Interviewer: What surface does the binder cover on this target, a response regulator receiver protein from Deinococcaceae?

Designer: A largely hydrophobic helical patch and the charged loops beside it, against which the 73-residue minibinder lays its second and third helices. All structures here are computed rather than measured, so every binding effect is a prediction.

Interviewer: The target sequence is: MSAPHLLLVDDERQILELLELTLTMNGFMVSTAQSGAEAVDLAAQRHFDLILLDVVMTPCDGFETARQLRARPGCPPIVFLTGLGGDDERQRGLDLGAAYLVKPFRPAQLLDTIRATLA

The starting binder is: SLEDEIRALREKNKAMPPSATIEEVLEVLFQFDDLLDAVKKDPNYNERVAQEVRDGMQYALDRLKKLIPEANQ

Co-folded model of the target and the binder:
């Protein structure tokens, strides 16, 4: 059985490095993208089991990125990484049928959310 | 102010003792991430301020890159 392959999308390199370190040490295969455009290109090239997608990104935010990803058949589950931006951002994530994880979060919360989404 | 918050957090970052836990360093890293989100949303976006936040994030990340693997050995 192969390890699940995750795509991590965040425009801040420091966050990507933290997430990649945490997830690879916990048995996941990881690819990273620093933009929505890069994420869409990577998802078109290969299968991912789950996409972790930051909401606050420039120029293309996470909600728009999710719409582009879902325009293709076979889009994997998306988990949004959200800050405390109010109920509207959380509701938008839920309306898109995605799970969410509110920053700040601990490694255990990240892992639990991913495992629950993959189950 | 946002710049005052950034300055205070950078001082906290530098003042953390070598015995700081992964949780304590993660908290600081995510506090910087929240501040960076606020900087990005500011109509008067300032690249120098954003870079100050990213520098703080890098400092915290460098500590986590040492702490996290050691905790799992």
């Amino acid at each position: 059985m192969s390890a699940p392959h995750l795509l991590l999308v965040d425009d801040e390199r420091q966050i990507l490095e933290l997430l990649e370190l945490t997830l690879t040490m916990n048995g996941f295969m990881v690819s990273t993208a620093q933009s929505g455009a890069e994420a869409v290109d990577l998802a078109a090239q290969r299968h991912f089991d789950l996409i972790l997608l930051d909401v606050v990104m420039t120029p293309c935010d996470g909600f728009e990125t999710a719409r582009q990803l879902r325009a293709r058949p076979g889009c994997p589950p998306i988990v949004f990484l959200t800050g405390l931006g109010g109920d509207d951002e959380r509701q938008r994530g839920l309306d898109l049928g995605a799970a969410y994880l509110v920053k700040p979060f601990r490694p255990a919360q990240l892992l639990d959310t991913i495992r629950a989404t993959l189950a | 102010s946002l710049e005052d918050e950034i300055r205070a957090l950078r001082e906290k970052n530098k003042a953390m003792p070598p015995s700081a836990t992964i949780e304590e360093v993660l908290e600081v890293l995510f506090q910087f991430d929240d501040l960076l989100d606020a900087v990005k949303k500011d109509p008067n976006y300032n690249e120098r301020v954003a870079q100050e936040v990213r520098d703080g994030m890098q400092y915290a990340l460098d500590r986590l890159k040492k702490l996290i693997p050691e905790a799992n050995q």

Is p.Gln58Tyr neutral for binding?

Designer: No, it is predicted to be very detrimental. On the binder's third helix, Gln58 hydrogen-bonds to target Arg13 and Gln14. Tyrosine merely rests against Gln14, apparently a poor substitute for those bonds. The start remains the baseline.

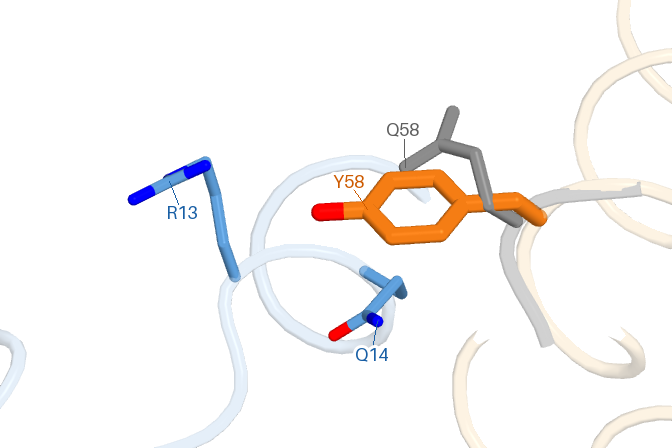
The p.Gln58Tyr site, with the old side chain gray, the new one orange, and target Arg13 and Gln14 blue. Here and below, any dashes link polar atoms that lie close in one sampled model; the text counts only contacts that most of the models share.

Interviewer: Does the p.Leu36Asn candidate outperform the baseline?

Designer: No, it is predicted to underperform. The second-helix leucine leans on target Glu12, which asparagine hardly reaches. Binder Lys40 and Arg54 also lose their salt bridges to Glu12, so leucine may help organize them.

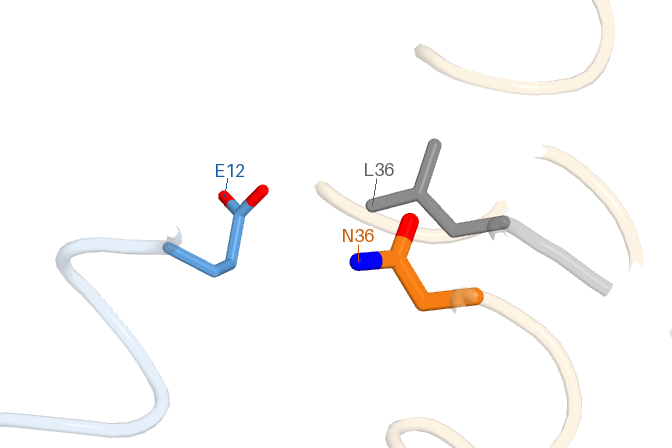
The p.Leu36Asn edit beside target Glu12.

Interviewer: Is p.Pro69Ile tighter or looser than the baseline?

Designer: Neither, as predicted affinity is about the same, and the edit is not kept. The loop proline touches target Met25 while isoleucine has no lasting contact, suggesting that touch is dispensable.

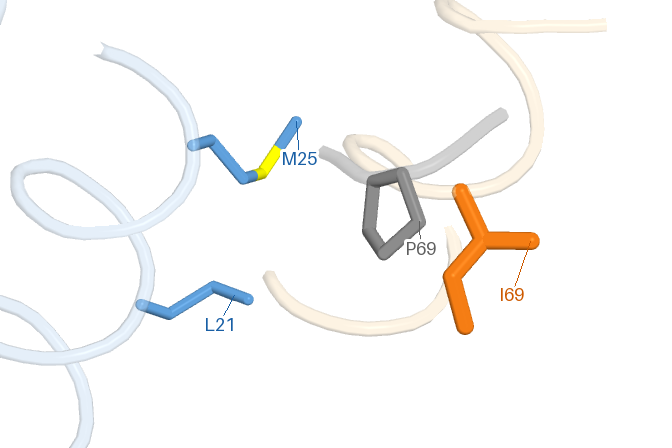
The p.Pro69Ile edit with target Leu21 and Met25.

Interviewer: What is your best estimate for p.Asp34Gly?

Designer: It strengthens predicted binding and becomes the baseline. The second-helix aspartate has no stable target contact, and glycine only grazes target Lys103, but the binder shifts. Its Phe30 gains target Leu19 and Pro107, and its Ile22 reaches Met25, while some other contacts go. That repacking may explain the gain.

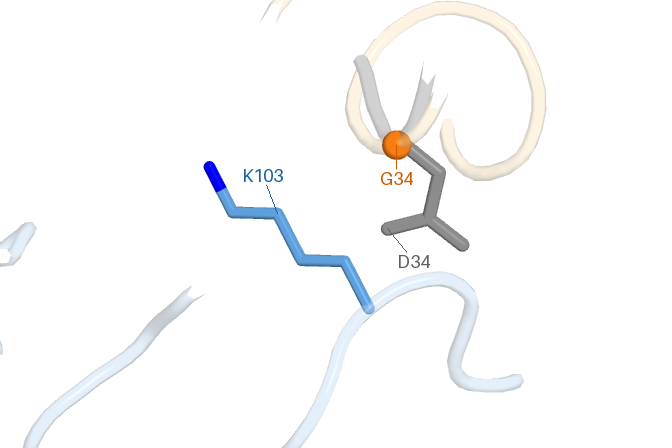
The p.Asp34Gly edit near target Lys103, with the old binder laid onto the new pose.

Interviewer: True or false: p.Gln31Lys + p.Lys41Thr changes binding very little.

Designer: False; modelled binding improves, and both edits join the baseline. Position 31 skims target Pro104 either way. Threonine retains contact with target Val56 but gives up lysine's hydrogen bond to Thr82 and salt bridge to Glu89. Meanwhile, binder Asp37 gains a salt bridge to target Lys103, and binder Lys65 and Ile68 settle against target Leu21. Neither edit can be credited alone.

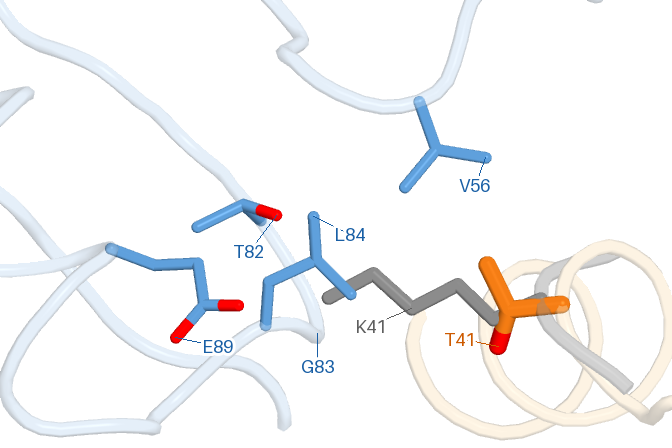
The p.Lys41Thr edit with target Val56, Thr82 and Glu89.

Interviewer: Is p.Asp37Ala a neutral change?

Designer: No, it is predicted to be detrimental. Aspartate pairs with target Lys103, hydrogen-bonds to the Gly83 backbone and touches Val56. Alanine just touches Lys103. Those polar bonds seem worth aspartate's closeness to the like-charged target Asp54.

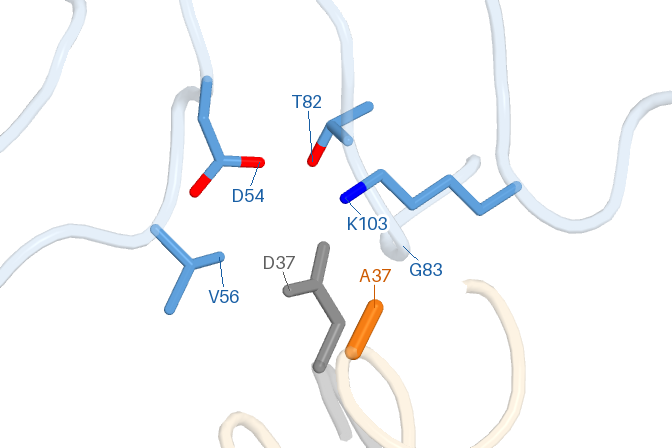
The p.Asp37Ala edit among target Asp54, Val56, Gly83 and Lys103.

Interviewer: Would p.Lys31Glu + p.Tyr59Phe outperform the baseline?

Designer: No, computed performance is on par, so the baseline stays. Position 31 loses a faint touch on target Pro104, and position 59 has no persistent target contact with either ring.

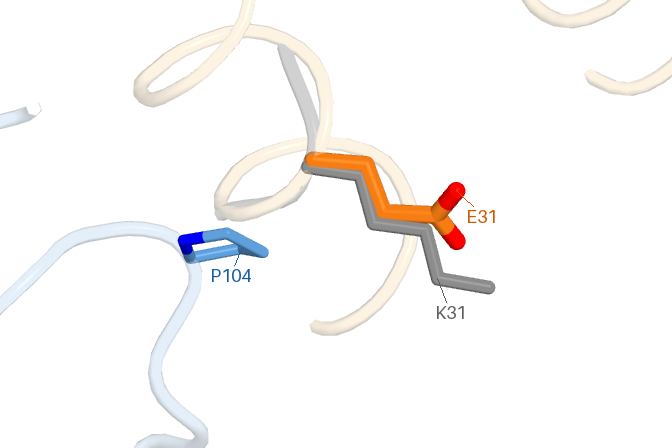
The p.Lys31Glu edit near target Pro104.

Interviewer: Does p.Leu61Ala make a tighter or looser binder?

Designer: Much looser, by prediction. The third-helix leucine nestles against target Gln14, Glu17 and Leu18. Alanine holds none of them, probably leaving a hollow in the interface.

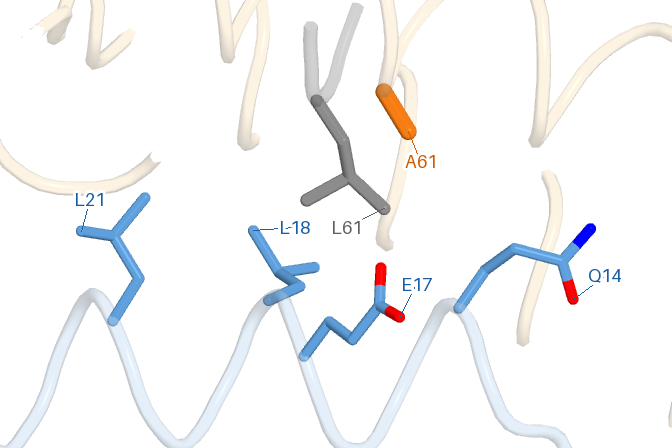
The p.Leu61Ala edit with target Gln14, Glu17 and Leu18.

Interviewer: Would you expect p.Leu26Tyr to strengthen, weaken or preserve binding?

Designer: Weaken it greatly, by this estimate. The second-helix leucine meets target Pro107. Tyrosine adds Leu18 and a hydrogen bond to Thr22, but binder Phe30 loses target Leu110 and binder Ile22 loses Met25. The bulky ring seems to gain contacts at its neighbors' expense.

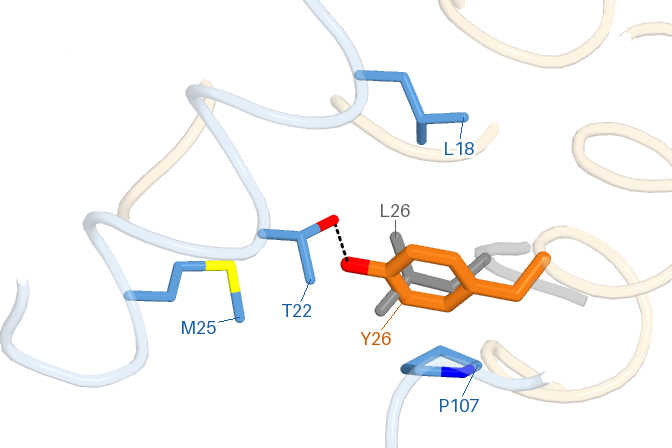
The p.Leu26Tyr edit with target Leu18, Thr22, Met25 and Pro107.

Interviewer: True or false: p.Ala8Glu + p.Asp33Arg makes little difference.

Designer: False; predicted binding deteriorates. Position 8, on the first helix, stays off the target. Binder Asp33 pairs with target Lys103, whereas arginine bridges to target Asp54 but brings positive charge beside that lysine. Repulsion is a plausible cause, though the edits are not separated.

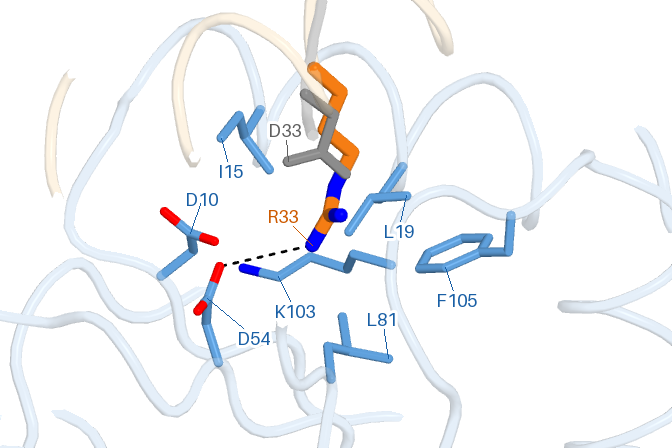
The p.Asp33Arg edit with target Ile15, Asp54, Lys103 and Phe105.

Interviewer: Is p.Arg54Ser + p.Leu61Phe neutral?

Designer: No, the predicted loss is large. Serine trades arginine's salt bridge with target Glu12 for a hydrogen bond to Gln14. Phenylalanine keeps target Glu17 and Leu18 but loses Gln14. Either edit, or both, could be responsible.

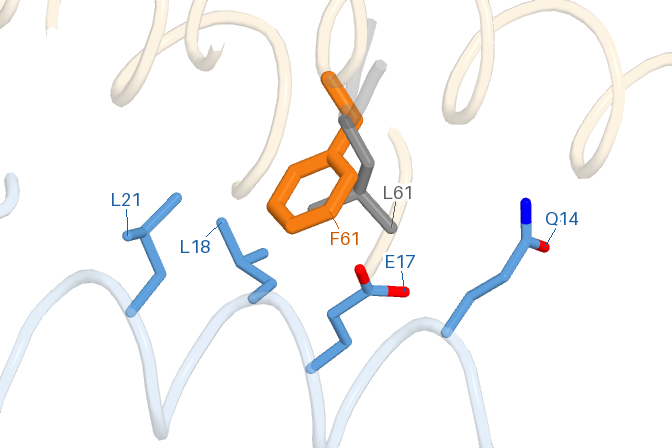
The p.Leu61Phe edit with target Gln14, Glu17 and Leu18.

Interviewer: Is it fair to say p.Thr41Ala outperforms the baseline?

Designer: No, it underperforms in the prediction. Threonine sits against target Val56, while alanine only brushes Leu84, so it is probably too small to cover this loop.

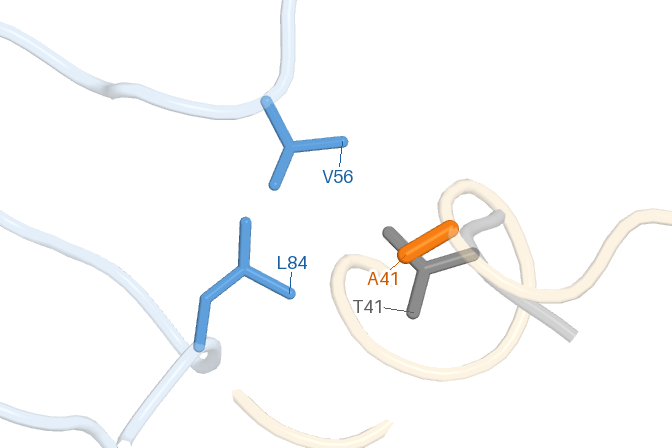
The p.Thr41Ala edit with target Val56 and Leu84.

Interviewer: Is the p.Lys40Tyr candidate tighter or looser?

Designer: Looser, as modelled. Lysine forms salt bridges with target Asp11 and Glu12 and lies against Val56. Tyrosine offers only a hydrogen bond to Glu12, suggesting this acidic loop prefers a positive partner.

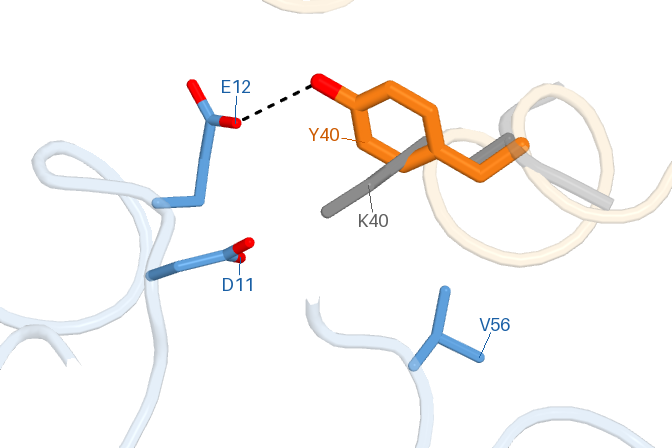
The p.Lys40Tyr edit with target Asp11, Glu12 and Val56.

Interviewer: What is your estimate for p.Leu26Ile + p.Lys31Phe?

Designer: Predicted binding weakens sharply. Isoleucine keeps target Pro107 and adds Leu18, and phenylalanine meets Pro104 more fully than lysine does. However, binder Phe30 loses target Leu110, and binder Leu64 loses Leu21. The pair may disturb the wider fit, with neither edit singled out.

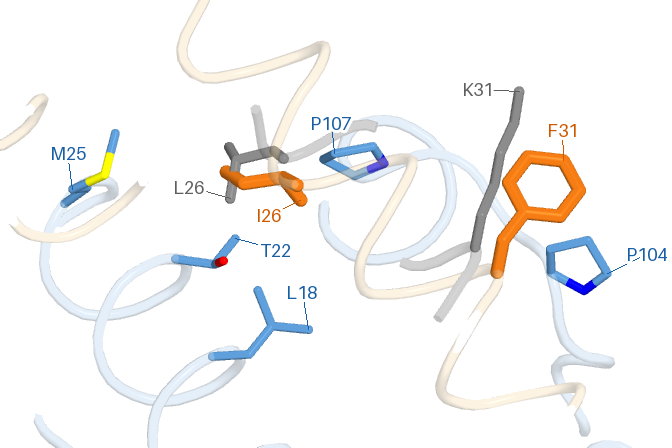
The p.Leu26Ile + p.Lys31Phe edits with target Leu18, Pro104 and Pro107.

Interviewer: True or false: p.Leu26Tyr + p.Arg54His leaves binding much the same.

Designer: False; computed binding deteriorates greatly. Tyrosine again adds target Leu18 and Thr22 while neighboring contacts slip, and histidine loses arginine's salt bridge to target Glu12. Tyrosine alone already brings a large predicted loss, so histidine's share is unclear.

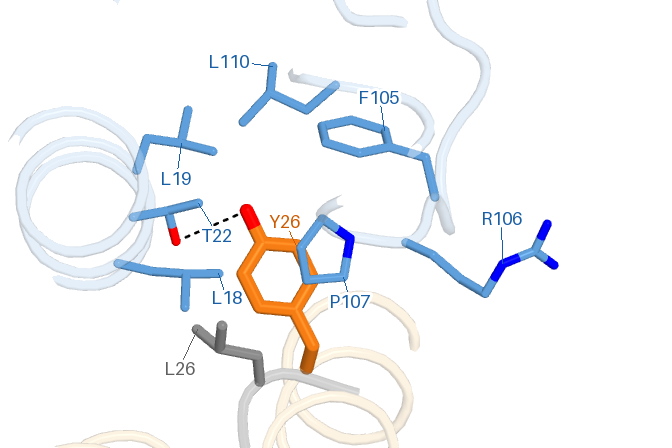
The p.Leu26Tyr edit with target Leu18, Thr22, Pro107 and Leu110.

Interviewer: Is p.Lys65Met neutral as far as binding goes?

Designer: No, it is expected to be detrimental. Methionine preserves the third-helix lysine's contact with target Leu21 but cannot replace its salt bridge to Glu17, so the charge appears to matter.

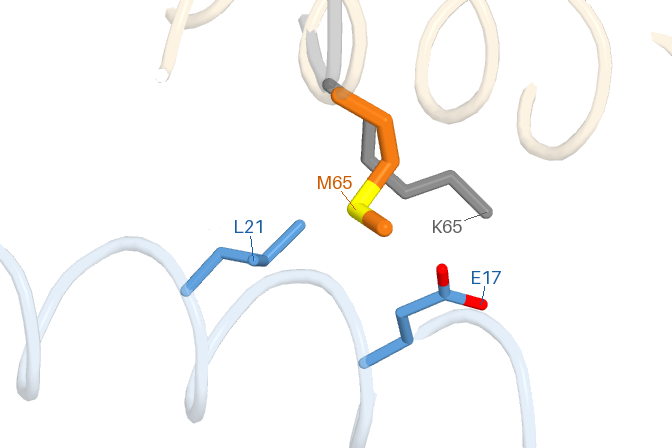
The p.Lys65Met edit with target Glu17 and Leu21.

Interviewer: Which candidate ranks best overall?

Designer: The one carrying p.Gln31Lys + p.Asp34Gly + p.Lys41Thr, predicted to bind far better than the start, with a confidently modelled interface. Its sequence is: SLEDEIRALREKNKAMPPSATIEEVLEVLFKFDGLLDAVKTDPNYNERVAQEVRDGMQYALDRLKKLIPEANQ

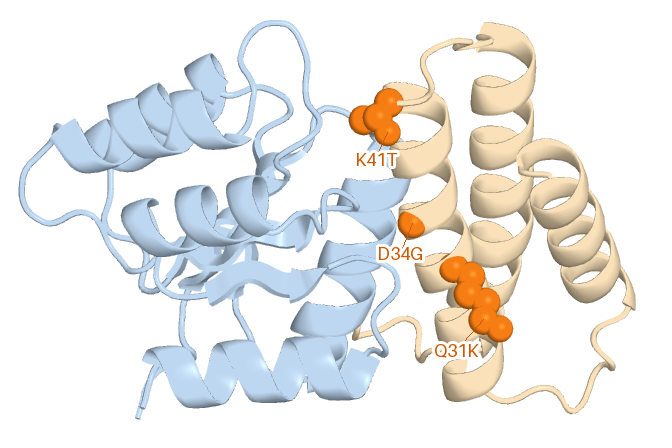
The whole final complex, with the target pale blue, the binder pale orange and side chains that differ from the start as orange spheres.

Interviewer: What does this target want from a binder?

Designer: The predictions favor closely fitted hydrophobic side chains on the helical patch: binder Leu61 against target Leu18, and binder Leu26 against Pro107. Binder Phe30 spans target Leu18, Leu19, Phe105 and Leu110, though no edit tests it directly.

Around that patch, they favor matched polar partners. Binder Asp33 and Asp37 face target Lys103, binder Lys40 and Arg54 face the acidic loop around Glu12, binder Lys65 pairs with Glu17, and binder Gln58 hydrogen-bonds to Arg13 and Gln14. They also prefer glycine to aspartate at binder position 34, leucine to asparagine at 36, and threonine to alanine at 41.

They disfavor shrinking binder Leu61, putting tyrosine at 26, and removing or reversing those paired charges. An added contact appears to be worth little when the surrounding fit suffers.